# Substitutions at a nanobody interface with a Rieske domain-containing protein

A tryptophan in a surface loop is the most distinctive feature of this site. It belongs to a Rieske domain-containing protein from an unclassified Candidatus Melainabacteria, and Rieske domains typically hold an iron-sulfur cluster. The binder is a nanobody. Both chains are numbered sequentially, not by an antibody scheme.

Target sequence: MISSSIKVCKINELPDGQSKCLRVNDKEVAVFNVKGKYYAIDNTCIHAGAPLNDGHIDEEKCQVICSWHGWGYDLATGKCVTHPRQDVFAGSYPVKILGDEIFIEIK

Starting nanobody sequence: QVKLQESGGGLVQPGGSLRLSCASSVPISSLRNMGWYRQAPGKQRELVAGILSDGGTGYADSVKGRFTISRDDAKNTVFLQMNSLTTEDTAVYYCNARKYVDDYLRSYWGQGTQVTVSS

Co-folded model of the target and the binder:
Amino acid sequence: MISSSIKVCKINELPDGQSKCLRVNDKEVAVFNVKGKYYAIDNTCIHAGAPLNDGHIDEEKCQVICSWHGWGYDLATGKCVTHPRQDVFAGSYPVKILGDEIFIEIK
Amino acid sequence: QVKLQESGGGLVQPGGSLRLSCASSVPISSLRNMGWYRQAPGKQRELVAGILSDGGTGYADSVKGRFTISRDDAKNTVFLQMNSLTTEDTAVYYCNARKYVDDYLRSYWGQGTQVTVSS
Repeated sequence: MISSSIKVCKINELPDGQSKCLRVNDKEVAVFNVKGKYYAIDNTCIHAGAPLNDGHIDEEKCQVICSWHGWGYDLATGKCVTHPRQDVFAGSYPVKILGDEIFIEIK
Repeated sequence: QVKLQESGGGLVQPGGSLRLSCASSVPISSLRNMGWYRQAPGKQRELVAGILSDGGTGYADSVKGRFTISRDDAKNTVFLQMNSLTTEDTAVYYCNARKYVDDYLRSYWGQGTQVTVSS
């Protein structure tokens, strides 16, 4: 259970429009609730390491915009949508709901 | 368990300067990041400036070039130097810190300090 499925929190602890961040091994993972769907990407902005869980969540586009330097990420895929290259991604992780608890799958 | 105390707010004329301080009850080297947020009446709280444990910084566009965030690890304190103030900078300024507790990131807030820019 430890290295492949990691508990984030209970559903009622992550309301719509909010995020949580946890540390797993050498990774920081931010988990977002967007209109009752959950997404998990690396919390460390590729540009300069700013925390993405501080970012602005655009629920219509399902993106988070880094508050520090304006880099945007697709929450479902981790793709950096503001970068001119199409192959710049934050890590993205599956999210599972088990009972009333939210889990992420790492590797 | 992280306690943050802001100071340095007050009344200042347009064009003036203020320096805010945020003292932490724990070593700031143990924190994931710290930052300053502000909230004007009728508006949502917004990020002003952030600083990482490695010294990396970021600023909201509205304050870039006028405000500087810095840290003094020996004093467990983060500062916000605010220059060229305008009435649009009037707000309560809050210190924020983030710390991992059992591998979960927790957020801590100060009580806020009022900054008023007025003739």

The tryptophan is W68, next to S67 and H69. Around it lie the target's A48, G49 and P51, the acidic residues E28 and D54, and a strand containing C21, L22 and R23. In the starting design, binder L52 in CDR2 packs against G49 and W68, while R32 in CDR1 pairs with E28. CDR3 supplies R98, Y100, D103, Y104 and L105.

Structures and outcomes alike are computed: each effect on binding is read from a modelled complex, not measured. The reference is the best design so far, and a substitution is carried forward only when its trial replaces the reference.

Trial 1. Y104M and L105W, both in CDR3, are computed to be strongly unfavorable together, and the reference stays. Y104 packs on target V8 and L22 and hydrogen-bonds to the backbone of K7; L105 packs on C21 and shares a backbone-backbone hydrogen bond with it. The model finds no reliable placement for the variant, so its new contacts cannot be read, nor the two effects separated.

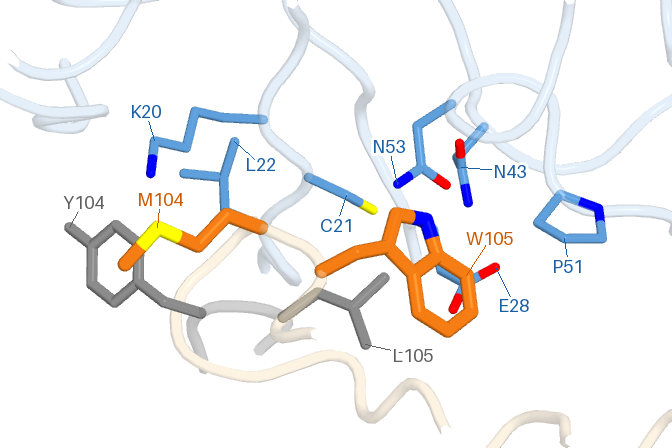
Binder substitutions Y104M and L105W near target C21, L22 and P51, with the old side chains gray, the new ones orange and the target's residues blue. In every panel, a dashed line is a polar contact in that particular model; only those that persist from model to model count as bonds in the text.

Trial 2. R98H, in CDR3, leaves predicted affinity essentially unchanged, and the reference is kept. R98 forms a salt bridge with target D54; H98 makes a hydrogen bond to it instead. Binder R32 gains packing on P51, while Y37 loses its hydrogen bond to D54. A polar partner for D54 remains, which may be why little changes.

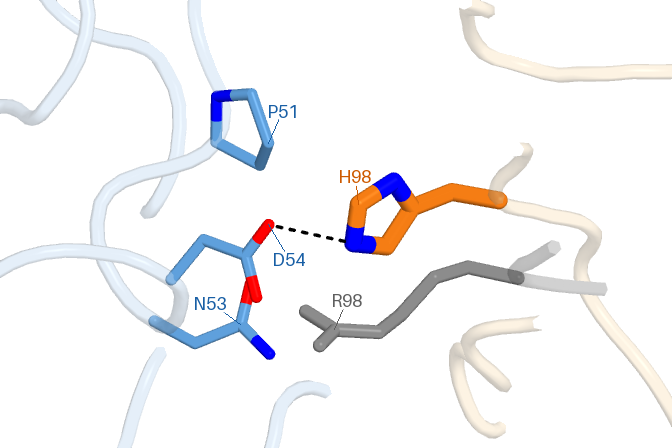
Binder substitution R98H beside target P51, N53 and D54.

Trial 3. R32Y, in CDR1, is much less likely to bind, by the model, and is not carried forward. R32 packs on target E28, forms a salt bridge with it and hydrogen-bonds to the backbone of G49. With Y32 no dependable pose emerges. Tyrosine is polar but uncharged, so the likely cost is the charge pairing with E28.

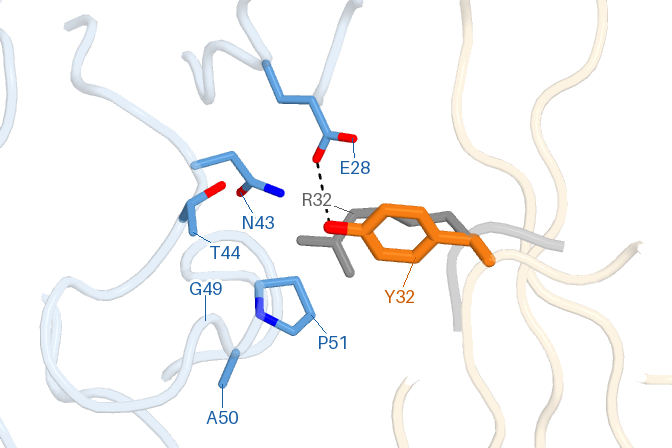
Binder substitution R32Y near target E28, G49 and P51.

Trial 4. R32I, at the same CDR1 position, is predicted to be severely harmful; the reference stands. Isoleucine can offer neither the salt bridge to target E28 nor the side-chain hydrogen bond to G49, and the predicted complex is again unreliable. An uncharged, greasy side chain seems a poor answer to an acidic residue.

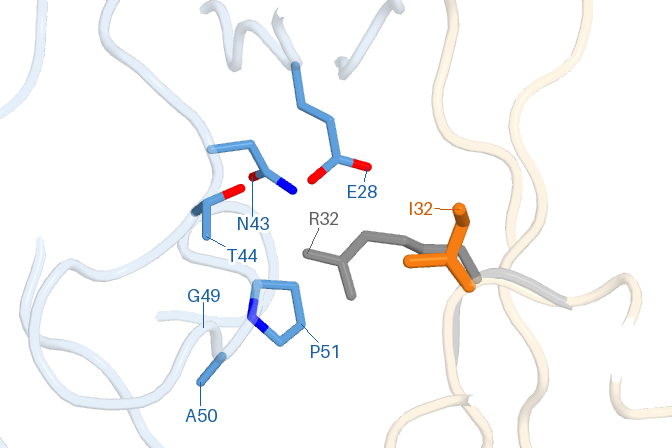
Binder substitution R32I near target E28, G49 and P51.

Trial 5. T57N and G58S, neighbors in CDR2, are expected to hurt as a pair, so neither is kept. T57 and G58 only graze target W68 and H69. N57 has no lasting contact, whereas S58 packs on W68 and hydrogen-bonds to H69. The added contacts do not explain the poorer prediction, and the pair leaves the responsible residue unknown.

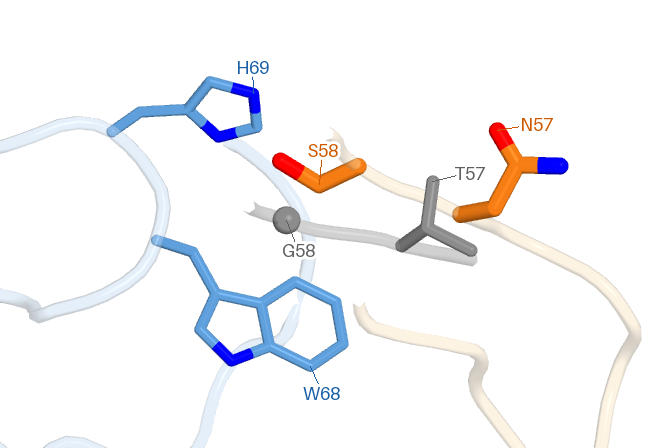
Binder substitutions T57N and G58S beside target W68 and H69.

Trial 6. With G56K in CDR2 and R98K in CDR3, predicted affinity rises, and this pair becomes the reference. G56 merely brushes target W68; K56 packs on A48. K98 preserves the salt bridge with D54 and adds packing on D54 and P51. Binder Y104 now hydrogen-bonds to the backbone of V8, though R32 loses packing on E28 and D103 loses packing on R23. Retaining positive charge opposite D54 probably helps, but the two contributions are not separated.

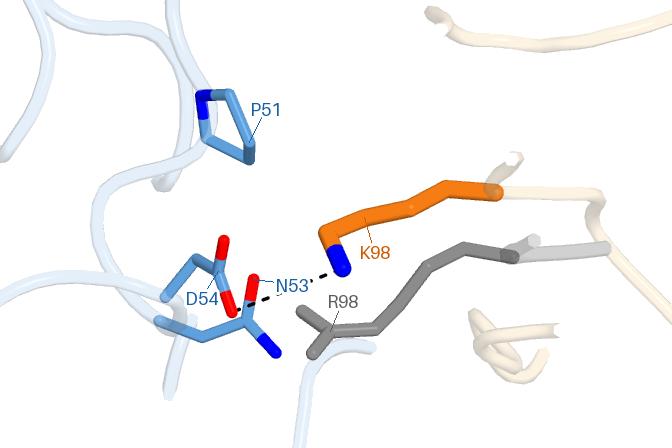
Binder substitution R98K beside target P51, N53 and D54.

Trial 7. R32K in CDR1 and Y100T in CDR3 make binding far less likely, by the model, and are dropped. R32 pairs with target E28, hydrogen-bonds to the backbone of G49 and packs on P51. Y100 packs on C21, L22, R23 and E28, with a hydrogen bond to E28. The variant has no trustworthy pose. Threonine lacks tyrosine's aromatic surface, a plausible cost, but the share due to R32K is unknown.

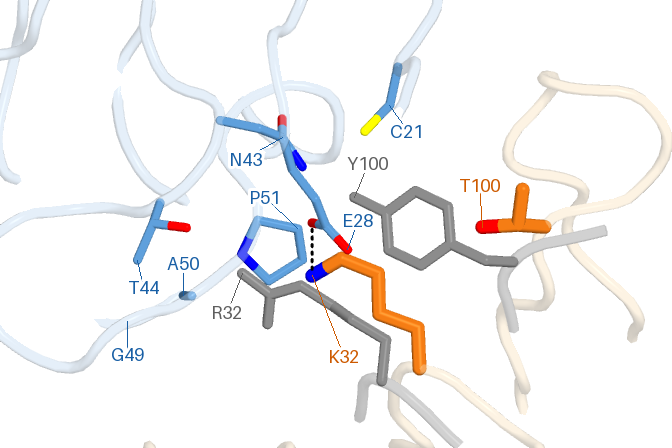
Binder substitutions R32K and Y100T near target C21, E28, G49 and P51.

Trial 8. G58I in CDR2 and Y104F in CDR3 are computed to be unfavorable in combination, and the reference holds. I58 turns a glancing contact into packing on target W68 and H69. F104 still packs on V8 and L22 but lacks the hydrogen bond to the V8 backbone. Binder N33 also loses P51, and L47 loses S67. The missing polar group at 104 may matter, although the pair does not prove it.

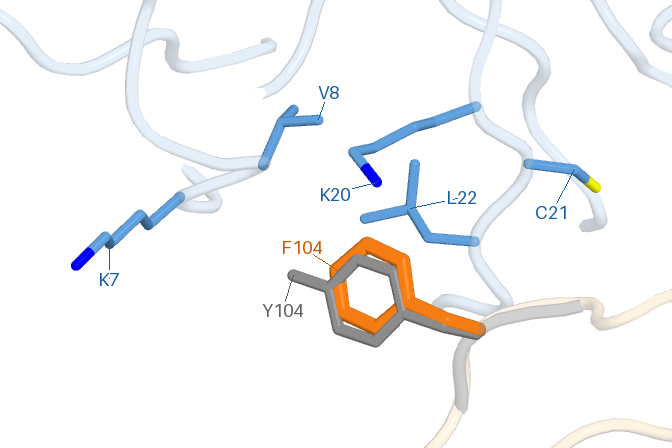
Binder substitution Y104F near target K7, V8 and L22.

Trial 9. K98R and Y100I, both in CDR3, lower predicted affinity, and neither is adopted. R98 keeps the salt bridge with target D54 but not the packing on D54 and P51. I100 packs only on R23, giving up C21, L22 and E28, along with the hydrogen bond to E28. Isoleucine's smaller, non-aromatic surface is a likely contributor, though both residues changed.

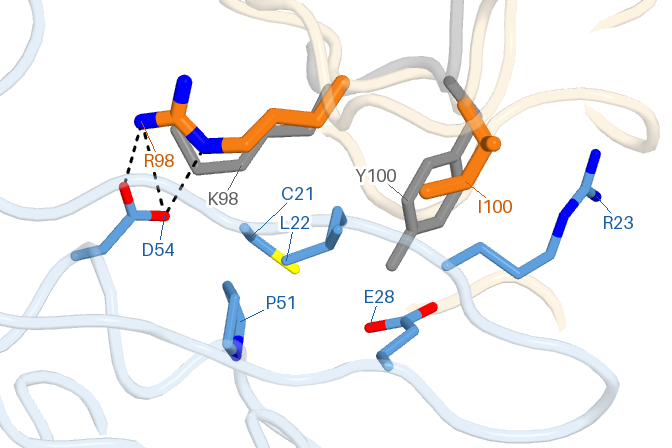
Binder substitutions K98R and Y100I near target L22, R23, E28 and D54.

Trial 10. G58F, in CDR2, is predicted to be harmless, with no clear gain, so the reference remains. F58 packs on target W68 and H69, where G58 barely reaches. Binder D103 regains packing on R23, but Y37 loses its hydrogen bond to D54 and L47 its packing on W68. New aromatic contact may simply be offset by these losses.

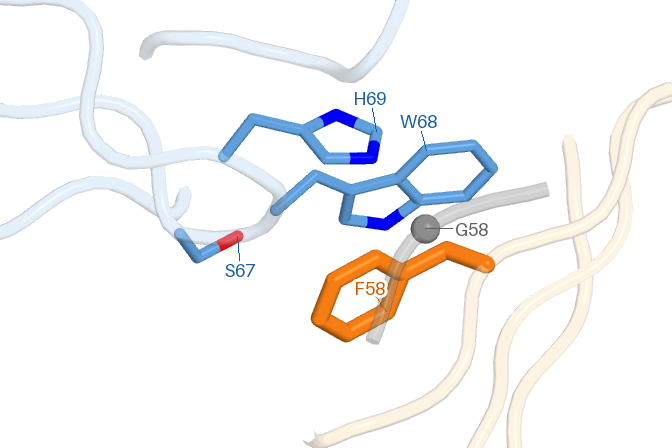
Binder substitution G58F beside target S67, W68 and H69.

Trial 11. G58S in CDR2 and Y100D in CDR3 are expected to hurt badly as a pair, and are set aside. Y100 lies across target C21, L22, R23 and E28; its replacement is small and acidic. No credible pose is available for either new residue. Negative charge close to E28 would be expected to repel, but the pair does not isolate that effect.

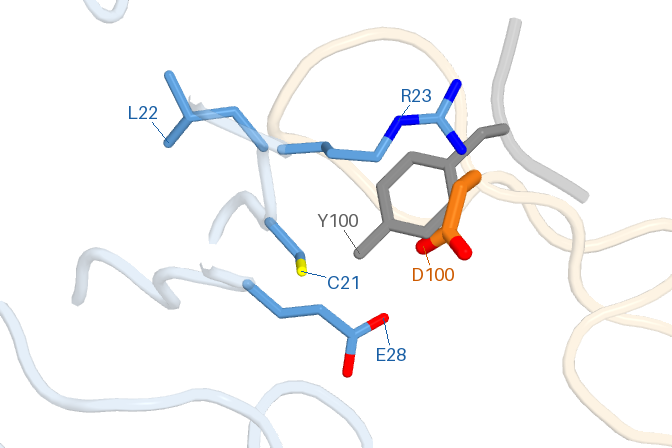
Binder substitution Y100D near target C21, L22, R23 and E28.

Trial 12. For G58E in CDR2 with Y104I in CDR3, predicted affinity falls, and the reference is unchanged. E58 packs on target A48, W68 and H69 and hydrogen-bonds to H69. I104 retains only L22, losing V8 and the hydrogen bond to its backbone. Isoleucine has no polar group to replace that bond, a possible reason why the richer contacts at 58 do not rescue the pair.

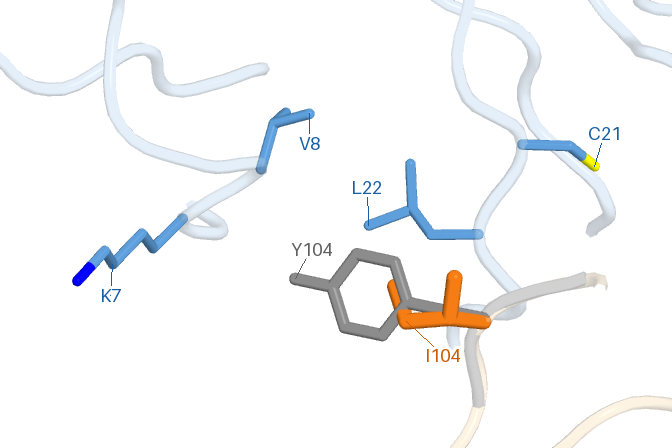
Binder substitution Y104I near target K7, V8 and L22.

Trial 13. Y100N, alone in CDR3, is computed to be highly unfavorable and is not kept. N100 keeps the hydrogen bond to target E28 but packs only on R23, abandoning C21 and L22. Binder D103 also loses its salt bridge with R23. The small polar side chain probably covers too little surface, and the surviving hydrogen bond does not compensate.

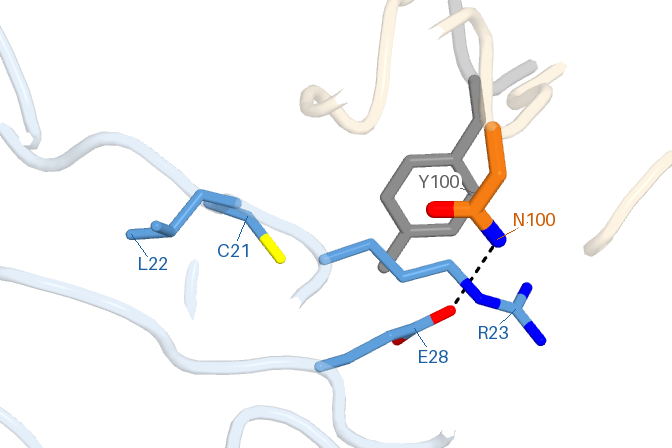
Binder substitution Y100N near target C21, L22, R23 and E28.

Trial 14. L105W, alone in CDR3, is predicted to be strongly harmful, so L105 remains. W105 preserves the backbone-backbone hydrogen bond and packing with target C21, and adds P51 and N53. Meanwhile, binder R32, N33 and K98 all lose their packing on P51. The bulky tryptophan may crowd out these neighbors.

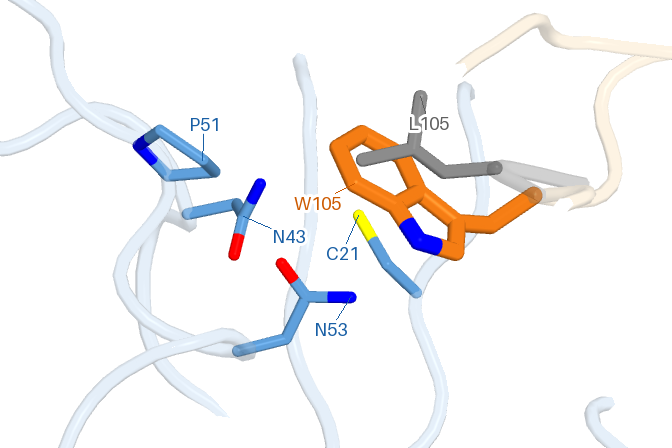
Binder substitution L105W near target C21, P51 and N53.

Trial 15. Y100F, a single CDR3 substitution, is more likely to bind, by the model, and becomes the reference. F100 still packs on target C21, L22, R23 and E28; only the hydrogen bond to E28 disappears, along with Y104's packing on V8. Here aromatic packing seems to count for more than the lost hydroxyl.

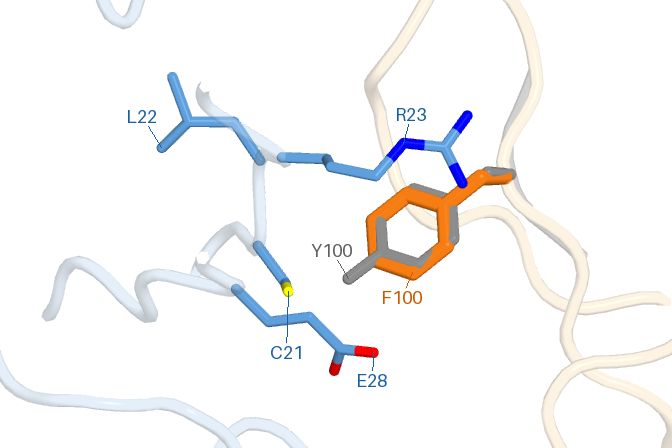
Binder substitution Y100F near target C21, L22, R23 and E28.

Trial 16. N33W in CDR1 and F100W in CDR3 are together expected to hurt severely, and the reference survives. W33 adds target W68 to the existing packing on P51, and W100 keeps all four of F100's partners. Elsewhere, binder R32 loses its hydrogen bond to G49 and its packing on P51, and K56 loses A48. Two larger side chains may disturb the fit, but which one matters is unclear.

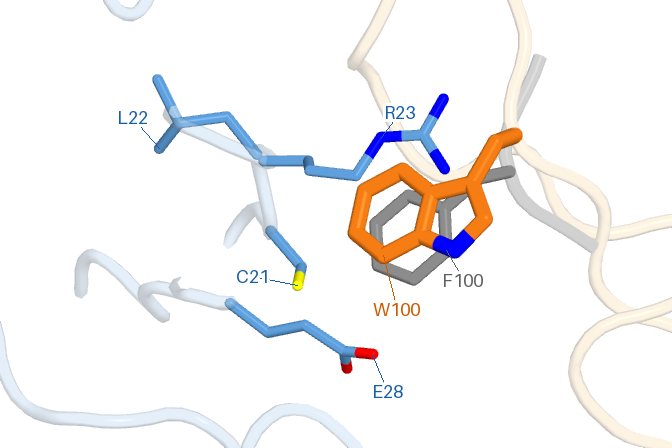
Binder substitution F100W near target C21, L22, R23 and E28.

Trial 17. G58F in CDR2 and Y104R in CDR3 are computed to be favorable as a pair and become the reference. F58 packs on target W68 and H69. R104 keeps L22 and hydrogen-bonds to the backbones of both K7 and V8, where Y104 reaches only V8's. Binder R32 regains packing on E28, while Y37, L47 and K56 each lose a contact. As G58F alone changed little in an earlier reference, Y104R is the likelier source of the gain, though not a proven one.

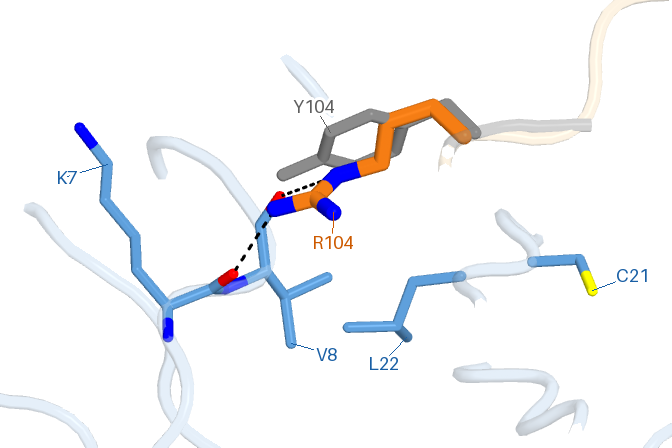
Binder substitution Y104R near target K7, V8 and L22.

Trial 18. L105I, in CDR3, is less likely to bind, by the model, and L105 is retained. I105 keeps both the packing and the backbone-backbone hydrogen bond with target C21. The only listed loss is binder R32's packing on E28, so the contacts explain little; a subtle difference in side-chain shape is possible.

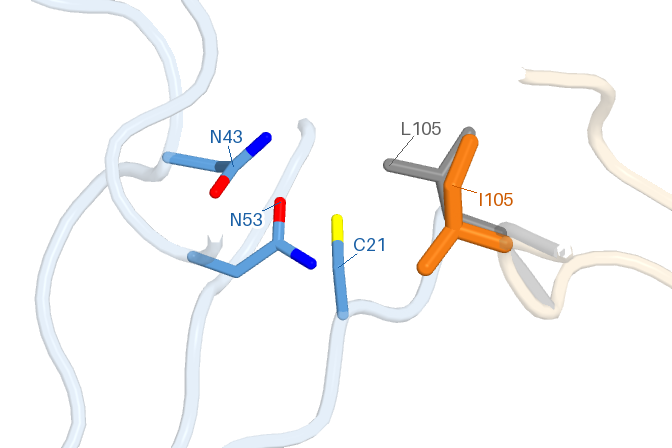
Binder substitution L105I near target C21, N43 and N53.

The best design is therefore the one from trial 17, carrying G56K, G58F, R98K, Y100F and Y104R. It is predicted to bind far better than the starting design.

Final nanobody sequence: QVKLQESGGGLVQPGGSLRLSCASSVPISSLRNMGWYRQAPGKQRELVAGILSDGKTFYADSVKGRFTISRDDAKNTVFLQMNSLTTEDTAVYYCNAKKFVDDRLRSYWGQGTQVTVSS

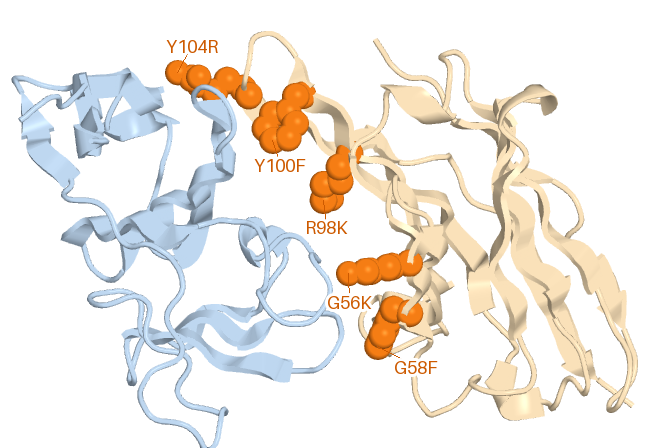
The whole final complex, with the target pale blue, the binder pale orange and the side chains that differ from the start shown as orange spheres.

What this target wants, as far as the predictions show, is a charged and aromatic binder surface. They favor arginine at 32, facing E28 and G49; uncharged replacements fare very badly, while lysine remains untested on its own. At 98 they favor a basic or polar partner for D54. Lysine belongs to an improved pair, and histidine was tolerated in place of arginine.

At 100, the predictions favor phenylalanine over the strand formed by C21, L22 and R23. Asparagine alone is strongly disfavored, and the pairs containing threonine, aspartate or isoleucine also do poorly. Tryptophan is unresolved because N33W came with it. At 104, a long side chain able to hydrogen-bond to the backbones of K7 and V8 looks best, with arginine the leading choice; the pairs that put methionine, phenylalanine or isoleucine there all fall short.

Leucine is preferred at 105, against C21: both tryptophan and isoleucine lower the prediction when tested alone. At 58, phenylalanine can cover W68 and H69 without apparent harm, but added contact there is no guarantee of a gain. The benefit of lysine at 56 remains tied to R98K. Above all, the predictions advise against giving up the charge at 32 or the aromatic surface at 100 for a few extra contacts elsewhere.